# Nanobody replacements against a Bacteroidales transcriptional regulator

The target is a transcriptional regulator from Bacteroidales.

Target sequence: MEQKMIFITYNQAYHDIIIRLLSRYNLRGYTYWETVRGCGSDTGEPHLGTHAWPTLNGALMVVCPSEKMKTIMDALRILDAATPDQGLRAFVWNIEQTI

Starting nanobody, numbered sequentially along the chain: EVQLVESGGGLVQAGGSLRLSCAASGSTSDSFSSRWYRQAPGKQRELVASIVMNSLINYVDSVKGRFTISRDNAENTLYLQMNSLKPEDTAVYYCWDVLLLRPSEEYWGQGTQVTVSS

Structure prediction before any mutation:
């Protein structure tokens, strides 16, 4: 069965809704970083965890079957549209080998 | 086939209230994202309110504090409570929905007229 990796970065405040989204699609193979720092766009605020820019990001990688990938990415696009300028990003790449 | 049917529109005086409903039929899966749009005569359709997964809620600035979006998942019904109505709220209101299992398939209602007289 061919698999894809989806890597998602998001404002920490949206961690629970990201997990709930993945759960609704029965995705089980994920790893997440509770706190990361980043600056995602020219128009968005940086998320650096400083006094001036106190917000932080989370990051998550999840393995999904190739046949679910489009559905999940479409759902993430809808979520992104509902959270403008909050730095939601998602990237997909192939998995050549896994254990 | 999923069908969305709006109700609750009508004529109301400024300062009044209406509650719009949007009932979904023919669906066997949960709603993922629901929205209310409106279109006034001679204007483009605009987003009024949105709700994603019963928790992420957004409103256009002109209705904040006056309108409330909610969803009853047990009844597959989307609501818009409209308080302190103004003449500029006059429009046809449409519901929009996408389902969890097919989020690329949008469903639209036929619209319900809201008229606010001064």
């Amino acid at each position: 069965m061919e698999q894809k990796m989806i890597f998602i970065t998001y404002n920490q405040a949206y961690h629970d809704i990201i997990i709930r989204l993945l759960s609704r699609y029965n995705l089980r193979g994920y790893t997440y970083w509770e706190t990361v720092r980043g600056c995602g766009s020219d128009t968005g605020e940086p998320h650096l965890g400083t006094h001036a820019w106190p917000t932080l990001n989370g990051a998550l990688m999840v393995v999904c079957p190739s046949e679910k990938m489009k559905t999940i990415m479409d759902a993430l696009r809808i979520l992104d549209a509902a959270t403008p300028d909050q730095g939601l990003r998602a990237f997909v790449w192939n998995i050549e080998q896994t254990i | 086939e999923v069908q969305l049917v709006e109700s609750g529109g009508g004529l109301v005086q400024a300062g009044g209230s209406l509650r719009l409903s949007c009932a979904a039929s023919g669906s066997t899966s949960d709603s993922f994202s629901s929205r209310w749009y409106r279109q006034a005569p001679g204007k483009q359709r605009e987003l009024v309110a949105s709700i994603v997964m019963n928790s992420l809620i957004n409103y256009v600035d002109s209705v904040k504090g006056r309108f409330t979006i909610s969803r009853d998942n047990a009844e597959n019904t989307l609501y818009l409570q409209m308080n302190s109505l103004k003449p500029e709220d006059t429009a046809v209101y449409y519901c929009w929905d996408v389902l969890l299992l097919r989020p690329s398939e949008e469903y639209w209602g036929q619209g319900t007229q809201v008229t606010v007289s001064s």

Every structure and every outcome below is a structure prediction model's opinion of the interface, not a laboratory measurement.

## Asp30Leu/Ser55Thr/Leu101Phe

The first mutant changes one residue in each CDR. In the starting nanobody, which is the first working design, Asp30 in CDR1 forms a salt bridge with the target's Arg24. Ser55 in CDR2 hydrogen-bonds to the target's Arg20, and Leu101 in CDR3 only grazes Thr71 of the target.

Computed binding goes down sharply, so the starting nanobody remains the working design. The model no longer settles on a placement for the mutant, leaving no new contacts to read. Leucine cannot pair with Arg24 as an acid does, which may contribute, but the three replacements came together and none can be singled out.

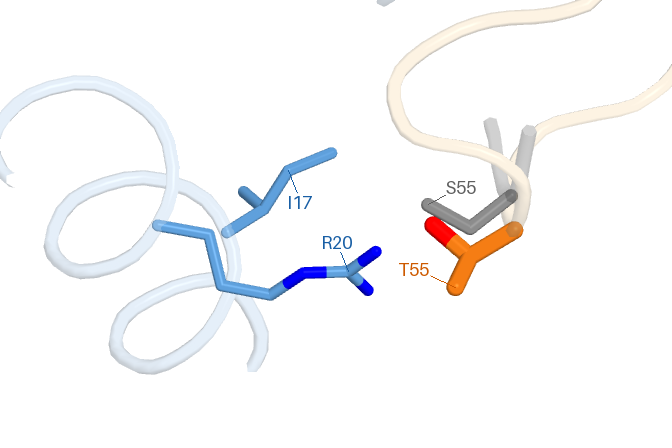
Close-up of Ser55Thr near the target's Ile17 and Arg20, with the old side chain in gray, the new one in orange and the target's residues in blue. Only one of the repeated predictions is pictured each time, with dashes for its possible hydrogen bonds; the text follows the consensus of the predictions, so the two can differ.

## Ser31Val/Phe32Pro/Leu56Val

Two of these replacements are in CDR1 and one is in CDR2. Ser31 lightly touches the target's Arg24. Phe32 lies against a greasy patch of the target made by Leu21, Ala75 and Ile78, while Leu56 covers the target's Ile17, Ala82 and Thr83.

The predicted effect is strongly negative, and the working design stays as it was. Again the model offers no dependable interface for the mutant. Proline lacks the aromatic ring that phenylalanine places on the greasy patch, a plausible part of the loss, though the other two replacements may share in it.

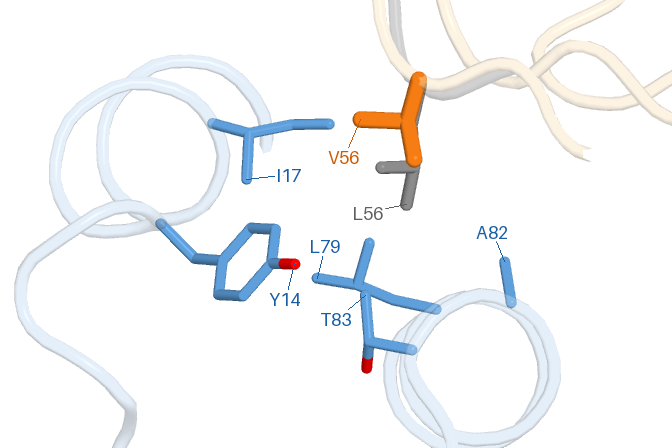
Close-up of Leu56Val, with the mutant laid onto the earlier design's pose, beside the target's Tyr14, Ile17, Leu79, Ala82 and Thr83.

## Asp30Trp/Leu100Ile/Ser104Arg

Asp30 is changed again, this time to a large aromatic residue, alongside two CDR3 replacements. Leu100 rests on the target's Arg24 and Tyr25 and also makes a backbone hydrogen bond to Tyr25. Ser104 makes only slight contact with the target's Lys70 and Asp74.

This mutant is predicted to bind less well than the working design, which is kept. Trp30 lies against Arg24, but the salt bridge is gone. Ile100 preserves all of leucine's contacts. Arg104 gains a salt bridge with the target's Asp74 while sitting near Lys70, which has the same charge, and Pro103 loses its contact with Ala75. The lost charge pairing at position 30 may outweigh the gain at 104, but the combination does not prove it.

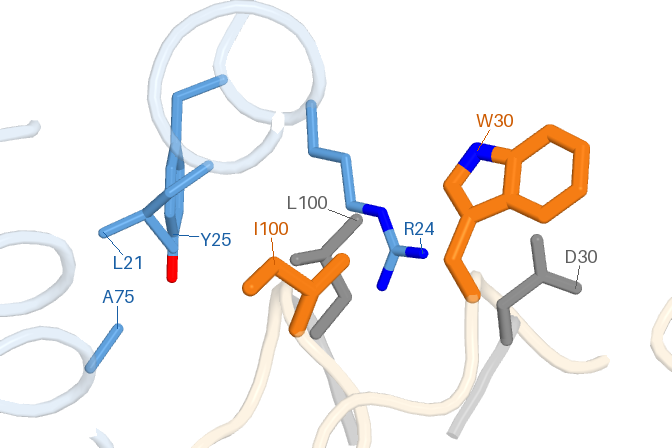
Close-up of Leu100Ile and Asp30Trp, with the target's Leu21, Arg24, Tyr25 and Ala75.

## Leu101Gly

Here Leu101 in CDR3 changes alone, losing its whole side chain. In the working design it has only a marginal contact with the target's Thr71.

Computed binding is essentially unchanged, and the replacement is not carried forward. Gly101 has the same marginal contact with Thr71. A side chain that contributes so little to the interface can probably be removed at little cost.

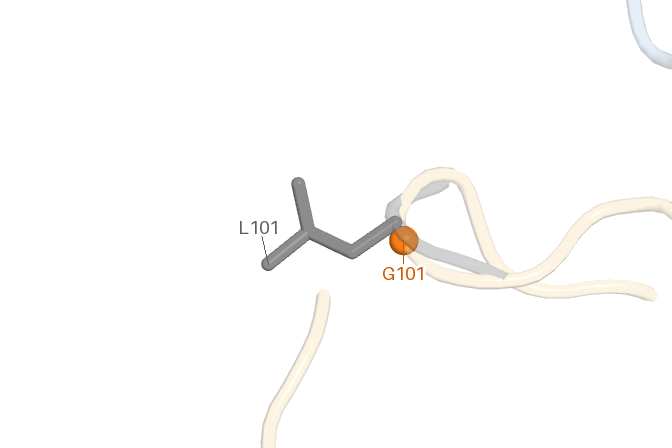
Close-up of Leu101Gly, where no target residue is close enough to be drawn.

## Ser55Arg

Ser55, in CDR2, hydrogen-bonds to the target's Arg20. This mutant puts a long, positively charged side chain in its place.

The model sees no real difference in binding, so Ser55 stays in the working design. Arg55 does form a salt bridge with the target's Asp16, and Leu56 picks up a contact with Tyr14. However, Arg55 also lies along Arg20, a like charge, and Met53 loses its backbone hydrogen bond to that residue. Attraction to Asp16 and repulsion from Arg20 may roughly cancel.

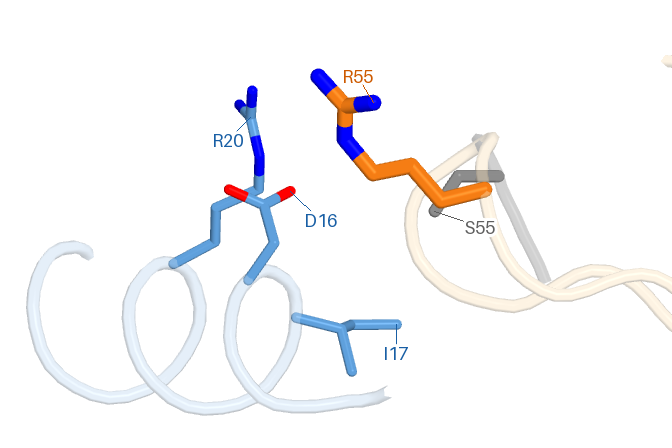
Close-up of Ser55Arg with the target's Asp16, Ile17 and Arg20.

## Val52Ile

Val52 in CDR2 sits at the edge of a nonpolar area, lightly touching the target's Ile17, Leu79 and Ala82. Isoleucine is slightly larger and equally greasy.

The predicted effect is neutral, and valine is retained. Ile52 makes fuller contact with Ile17 and Leu79, and Val98 now reaches Ile78, but Met53 lets go of Ile17. The mutant seems to trade one nonpolar contact for another.

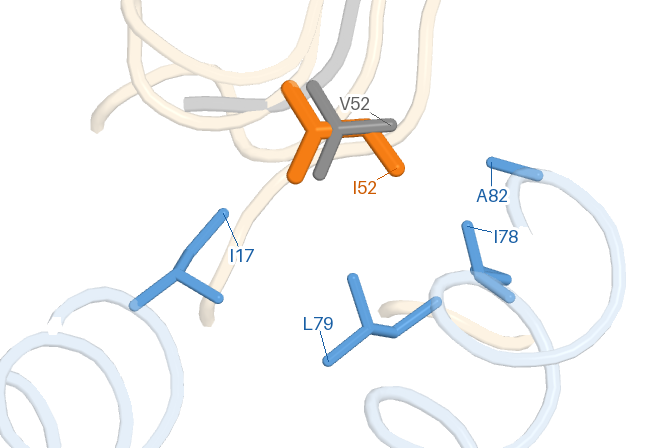
Close-up of Val52Ile with the target's Ile17, Ile78, Leu79 and Ala82.

## Asn54Gly

Asn54 lies in CDR2 between two residues that do touch the target, yet it has no lasting contact of its own. Glycine removes its polar side chain.

Computed binding holds level, and the working design is unchanged. Gly54 makes no steady contact either, although Val98 gains one with the target's Ile78. The result fits a side chain that plays no direct part in the interface.

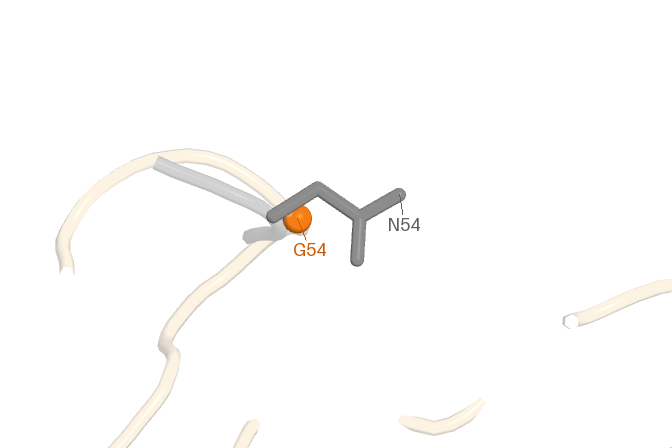
Close-up of Asn54Gly, where no target residue is close enough to be drawn.

## Phe32Val

Phe32 returns, now changed alone. Its ring covers the target's Leu21, Ala75 and Ile78, and valine offers a much smaller nonpolar surface.

Computed binding goes down, and phenylalanine stays. Val32 keeps only Ile78. New contacts from Val52 to Ala82, Leu56 to Tyr14 and Val98 to Ile78 do not make up for it. The likely reason is size: valine is too small to cover the patch that the aromatic ring fills.

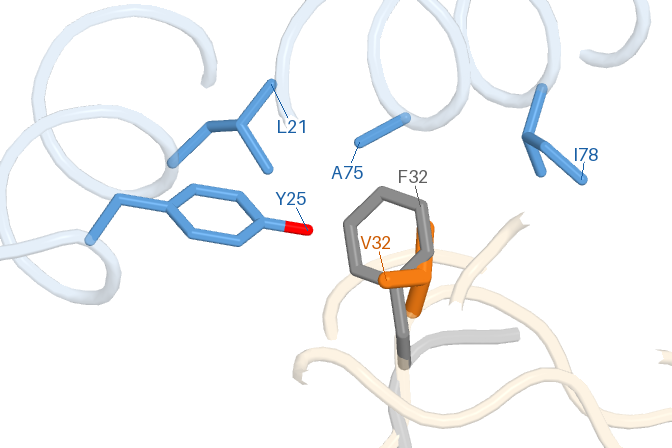
Close-up of Phe32Val with the target's Leu21, Tyr25, Ala75 and Ile78.

## Ser55Arg/Val98Trp/Leu101Gly

This mutant combines two replacements already seen singly with a new one in CDR3. Ser55 hydrogen-bonds to the target's Arg20, Val98 lightly touches Ile78, and Leu101 grazes Thr71.

The predicted effect is positive, and all three replacements enter the working design. The nanobody settles in a somewhat different pose. Arg55 now pairs with the target's Asp16, hydrogen-bonds to the backbone of Ala13 and lies against Ile17. Trp98 covers Asp74 and Ile78, and Gly101 makes a backbone hydrogen bond to Tyr25. Phe32 adds Ile17, Leu56 adds Tyr14 and Trp96 adds Ile78. In exchange, Met53 loses its backbone bond to Arg20 and its contact with Leu21, and Leu100 gives up its backbone bond to Tyr25.

Since Ser55Arg and Leu101Gly were each neutral alone, the gain probably needs the large aromatic Trp98, the combination, or both. Val98Trp was not tested by itself.

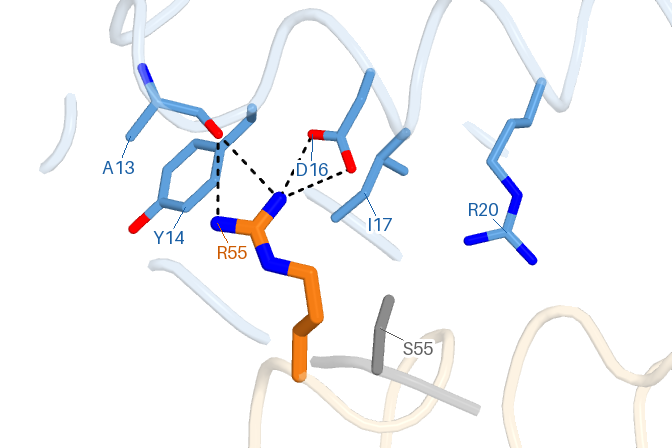
Close-up of Ser55Arg with the target's Ala13, Tyr14, Asp16, Ile17 and Arg20.

## Gly101Val

Position 101 now has a role in the working design, where Gly101 makes a backbone hydrogen bond to the target's Tyr25. Valine restores a nonpolar side chain there.

Computed binding goes down, and glycine is kept. Val101 merely brushes Tyr25, without the backbone bond. Ser104 gains a hydrogen bond to Tyr25, but Glu105 loses both its hydrogen bond to Thr71 and its packing there. The added bulk may prevent the loop from adopting the favored arrangement.

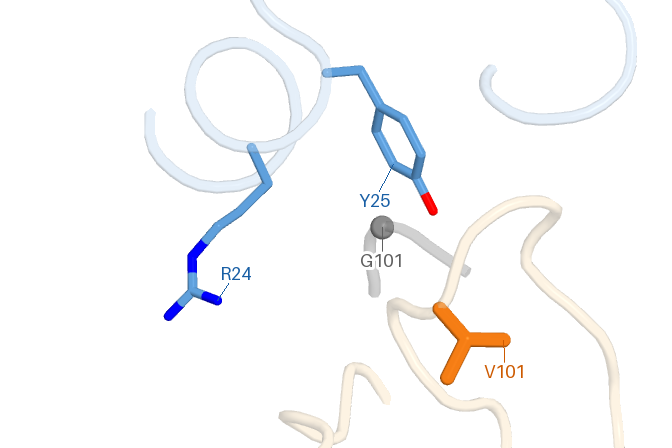
Close-up of Gly101Val with the target's Arg24 and Tyr25.

## Leu56Val/Asn58Lys/Leu100Thr

In the working design, Leu56 covers the target's Tyr14, Ile17 and Thr83. Asn58, also in CDR2, hydrogen-bonds to the backbone of Ala82, and Leu100 in CDR3 lies on Arg24 and Tyr25.

The predicted effect is strongly negative, and none of the three is adopted. Val56 retains only Tyr14, Lys58 contacts Thr83 instead of bonding to Ala82, and Thr100 has just a backbone hydrogen bond to Arg24. The pose moves: Phe32 leaves Ala75 and Ile78 for Arg24, Arg35 gains contacts with Ile78 and Ala82, and Arg55 loses its bond to Ala13. Two smaller or more polar side chains where leucines stood probably weaken the nonpolar contact, but the individual shares are unknown.

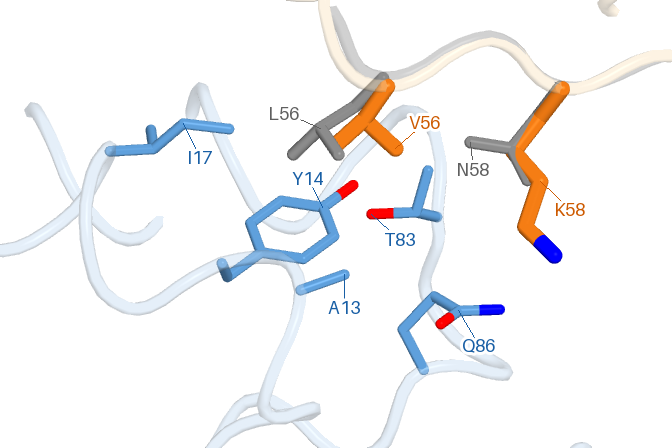
Close-up of Leu56Val and Asn58Lys, with the old binder laid onto the new pose, near the target's Ala13, Tyr14, Ile17, Thr83 and Gln86.

## Arg55Gln

Arg55 pairs with the target's Asp16, hydrogen-bonds to the backbone of Ala13 and rests on Ile17. Glutamine is still polar but carries no charge.

Computed binding falls a long way, and arginine remains. Gln55 hydrogen-bonds to Arg20 instead. Ser31 gains a backbone bond to Arg24, but Phe32 loses Ile17, Gly101 loses its backbone bond to Tyr25, and Glu105 no longer packs against Thr71. Without a positive charge, residue 55 cannot form a salt bridge with Asp16, the most likely source of the loss.

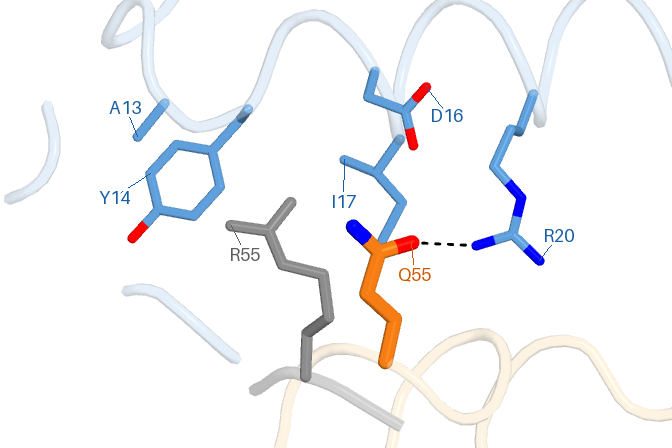
Close-up of Arg55Gln with the target's Ala13, Tyr14, Asp16, Ile17 and Arg20.

## Ser29Arg/Leu56Met/Leu100Met

Ser29 in CDR1 has no steady contact with the target. Leu56 covers the target's Tyr14, Ile17 and Thr83, and Leu100 covers Arg24 and Tyr25. Methionine keeps both of the latter positions nonpolar.

The model puts this mutant below the working design, which carries on unchanged. Met56 keeps its partners and adds Leu79, Met100 keeps its own, and Arg29 still touches nothing steadily. Elsewhere, Arg55 loses its bond to the Ala13 backbone and Glu105 its hydrogen bond to Thr71. Those losses may matter, but the contacts do not say which replacement causes them.

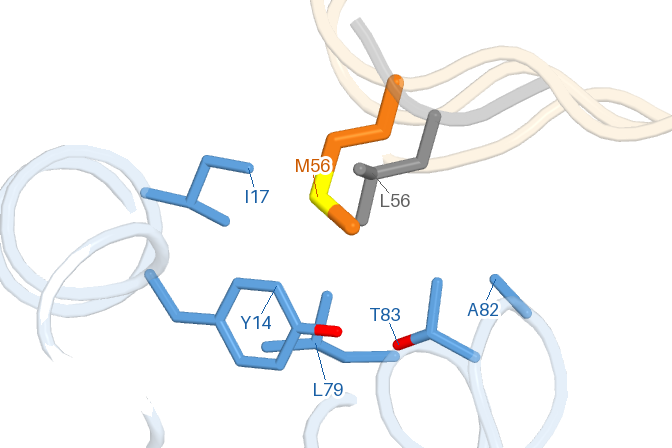
Close-up of Leu56Met with the target's Tyr14, Ile17, Leu79, Ala82 and Thr83.

## Arg35Tyr

Arg35, at the end of CDR1, has only a faint contact with the target's Ile78. Tyrosine swaps its charge for an aromatic ring.

The predicted effect is strongly negative, and Arg35 is retained. No reliable placement emerges for the mutant. So slight a contact does not explain so large a drop; a role within the nanobody itself is possible, but nothing here shows it.

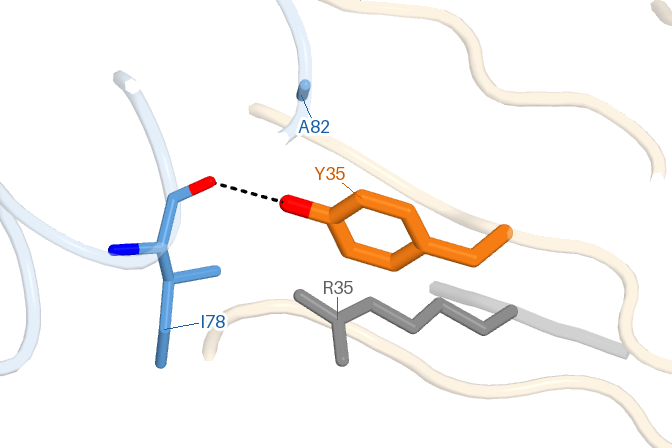
Close-up of Arg35Tyr with the target's Ile78 and Ala82.

## Arg55Ser

This replacement puts the starting residue back at position 55. At stake are Arg55's salt bridge with the target's Asp16, its bond to the Ala13 backbone and its contact with Ile17.

Computed binding drops heavily, so the working design keeps arginine. Ser55 returns to hydrogen-bonding with Arg20. Met53 regains Leu21 and Ser31 gains a backbone bond to Arg24, but Phe32 loses Ile17, Leu100 loses Arg24, and Gly101 loses its backbone bond to Tyr25. Serine is short and uncharged, so it cannot replace the pairing with Asp16.

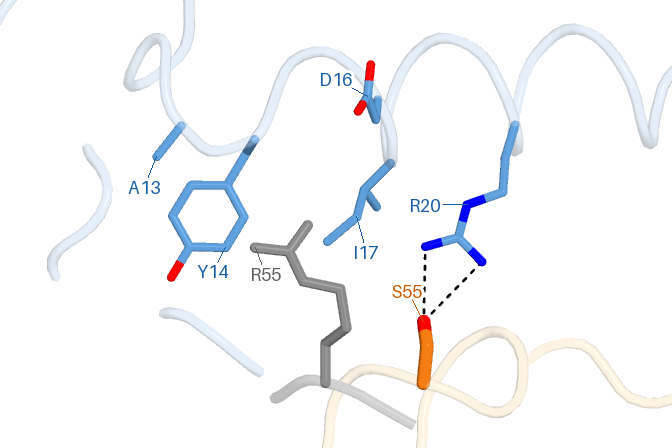
Close-up of Arg55Ser with the target's Ala13, Tyr14, Asp16, Ile17 and Arg20.

## Gly101Gln

Gly101 is tested again, this time with a longer polar side chain. The feature at risk is its backbone hydrogen bond to the target's Tyr25.

The mutant is predicted to bind far less well, and glycine stays. Gln101 hardly meets Tyr25, and the backbone bond is lost. Arg55 drifts close to the like-charged Arg20 and loses its bond to Ala13, while Glu105 no longer packs on Thr71. As with valine, a side chain at this position may be more than the loop can accommodate.

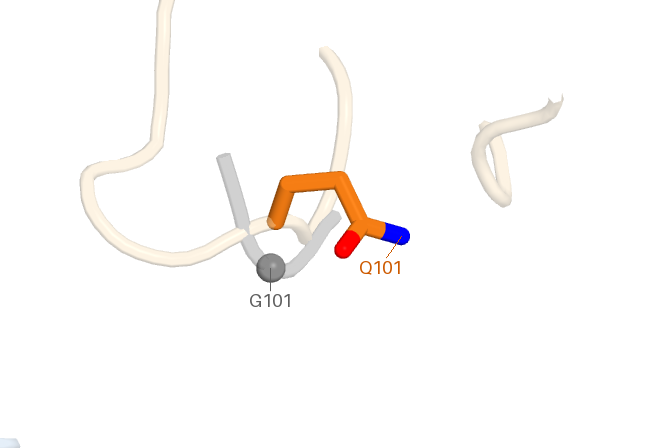
Close-up of Gly101Gln, with the old binder laid onto the new pose and no target residue close enough to be drawn.

## Arg55Val

Valine tests whether nonpolar contact alone is enough at position 55, where arginine combines its contact with Ile17 with polar bonds to the target's Asp16 and Ala13.

The predicted effect is again strongly negative, and Arg55 is kept. Val55 does hold on to Ile17, but both polar links vanish and the pose shifts. Phe32 loses Ile17, Trp96 loses Ile78, and Gly101 loses its backbone bond to Tyr25. New contacts from Ser31 to Arg24 and Val52 to Ala82 do not compensate. Greasy contact with Ile17 is apparently no substitute for the charge.

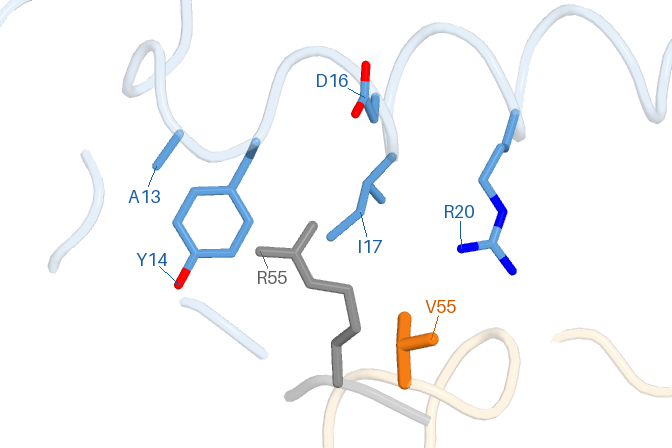
Close-up of Arg55Val with the target's Ala13, Tyr14, Asp16, Ile17 and Arg20.

## Arg55Gln/Leu56Tyr/Asn58Phe

Three CDR2 residues change together. Arg55 binds the target's Asp16 and Ala13 and touches Ile17, Leu56 covers Tyr14, Ile17 and Thr83, and Asn58 hydrogen-bonds to the Ala82 backbone.

Computed binding goes down by a wide margin, and the working design is untouched. The mutant's interface is too uncertain to interpret. Arg55Gln was costly alone, so it probably contributes here; the effects of the two aromatic replacements cannot be separated.

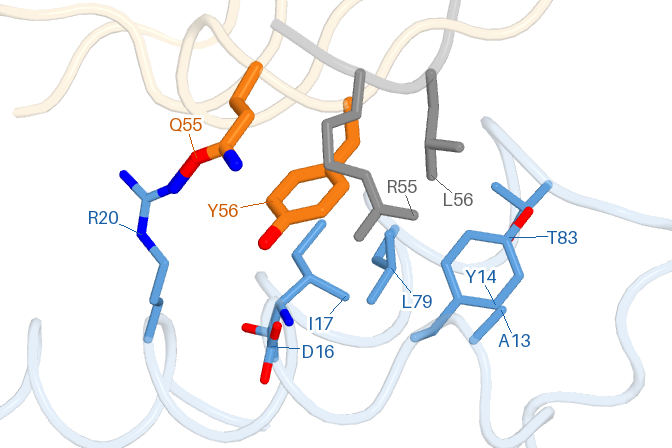
Close-up of Leu56Tyr and Arg55Gln with the target's Ala13, Tyr14, Asp16, Ile17, Arg20, Leu79 and Thr83.

## Arg102Ser

Arg102 is in CDR3, next to Gly101, and has no steady contact with the target. Serine is smaller and uncharged.

Computed binding goes up, and Ser102 joins the working design. Ser102 touches the target no more than arginine did. Leu100 gains a backbone hydrogen bond to Arg24, while Trp98 loses Asp74 and Glu105 loses its hydrogen bond to Thr71. This mixed exchange does not clearly explain the gain; removing a positive charge from a loop near the target's Arg24 may help.

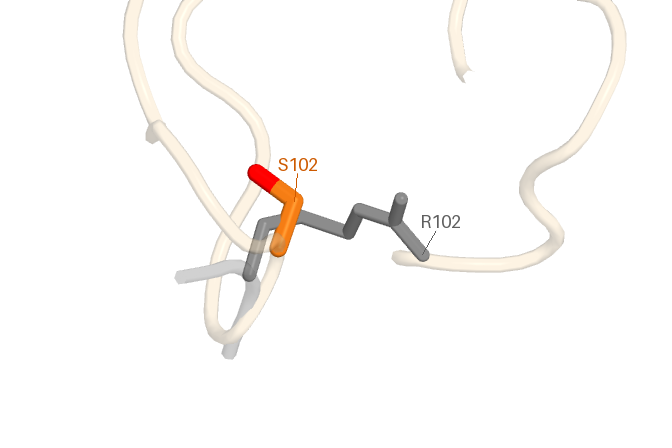
Close-up of Arg102Ser, where no target residue is close enough to be drawn.

## The final design

The best design overall carries Ser55Arg, Val98Trp, Leu101Gly and Arg102Ser, and its predicted binding is far better than that of the starting nanobody.

Final nanobody sequence: EVQLVESGGGLVQAGGSLRLSCAASGSTSDSFSSRWYRQAPGKQRELVASIVMNRLINYVDSVKGRFTISRDNAENTLYLQMNSLKPEDTAVYYCWDWLLGSPSEEYWGQGTQVTVSS

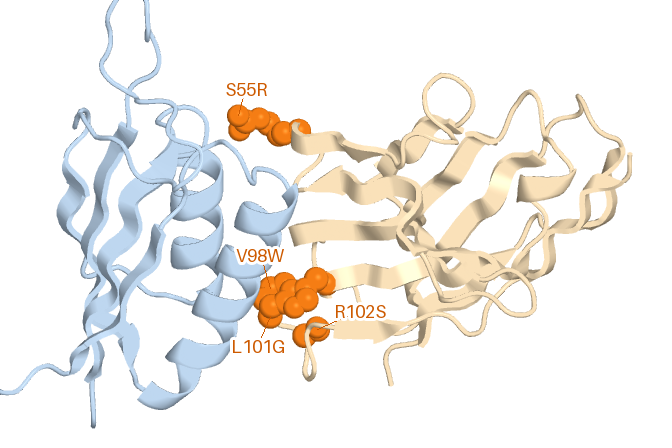
The whole final complex, with the target in pale blue, the binder in pale orange and the side chains that differ from the start shown as orange spheres.

## What this target wants from a binder

The predictions favor a nanobody that covers the target's nonpolar helix surface and places a positive charge beside it. Position 55 gives the clearest lesson. Once the improved pose is in place, arginine is strongly preferred there, facing Asp16, and glutamine, serine and valine all fall far short. In the starting pose, the same arginine made no difference, so its value depends on its surroundings.

Position 32 favors a large aromatic side chain against Ile17, Leu21, Ala75 and Ile78; valine is too small. Tryptophan at 98 adds to this surface by covering Thr71, Ala75 and Ile78, though its own share of the gain was never isolated. Trp96 also touches Ile78, but was not varied.

Position 101 favors glycine in the improved pose, where its backbone bonds to Tyr25; both valine and glutamine are worse. Position 102 favors serine over arginine, for reasons the contacts leave open. Arg35 is best left alone, at least where tyrosine is the alternative.

The evidence is softer elsewhere. Leu56 and Leu100 provide nonpolar contact and Asn58 bonds to the Ala82 backbone, but their replacements were tested only in groups. So were those of Asp30, whose acid pairs with Arg24 in the starting design. What the predictions advise against is shrinking Phe32, removing the charge from residue 55, or adding a side chain to Gly101.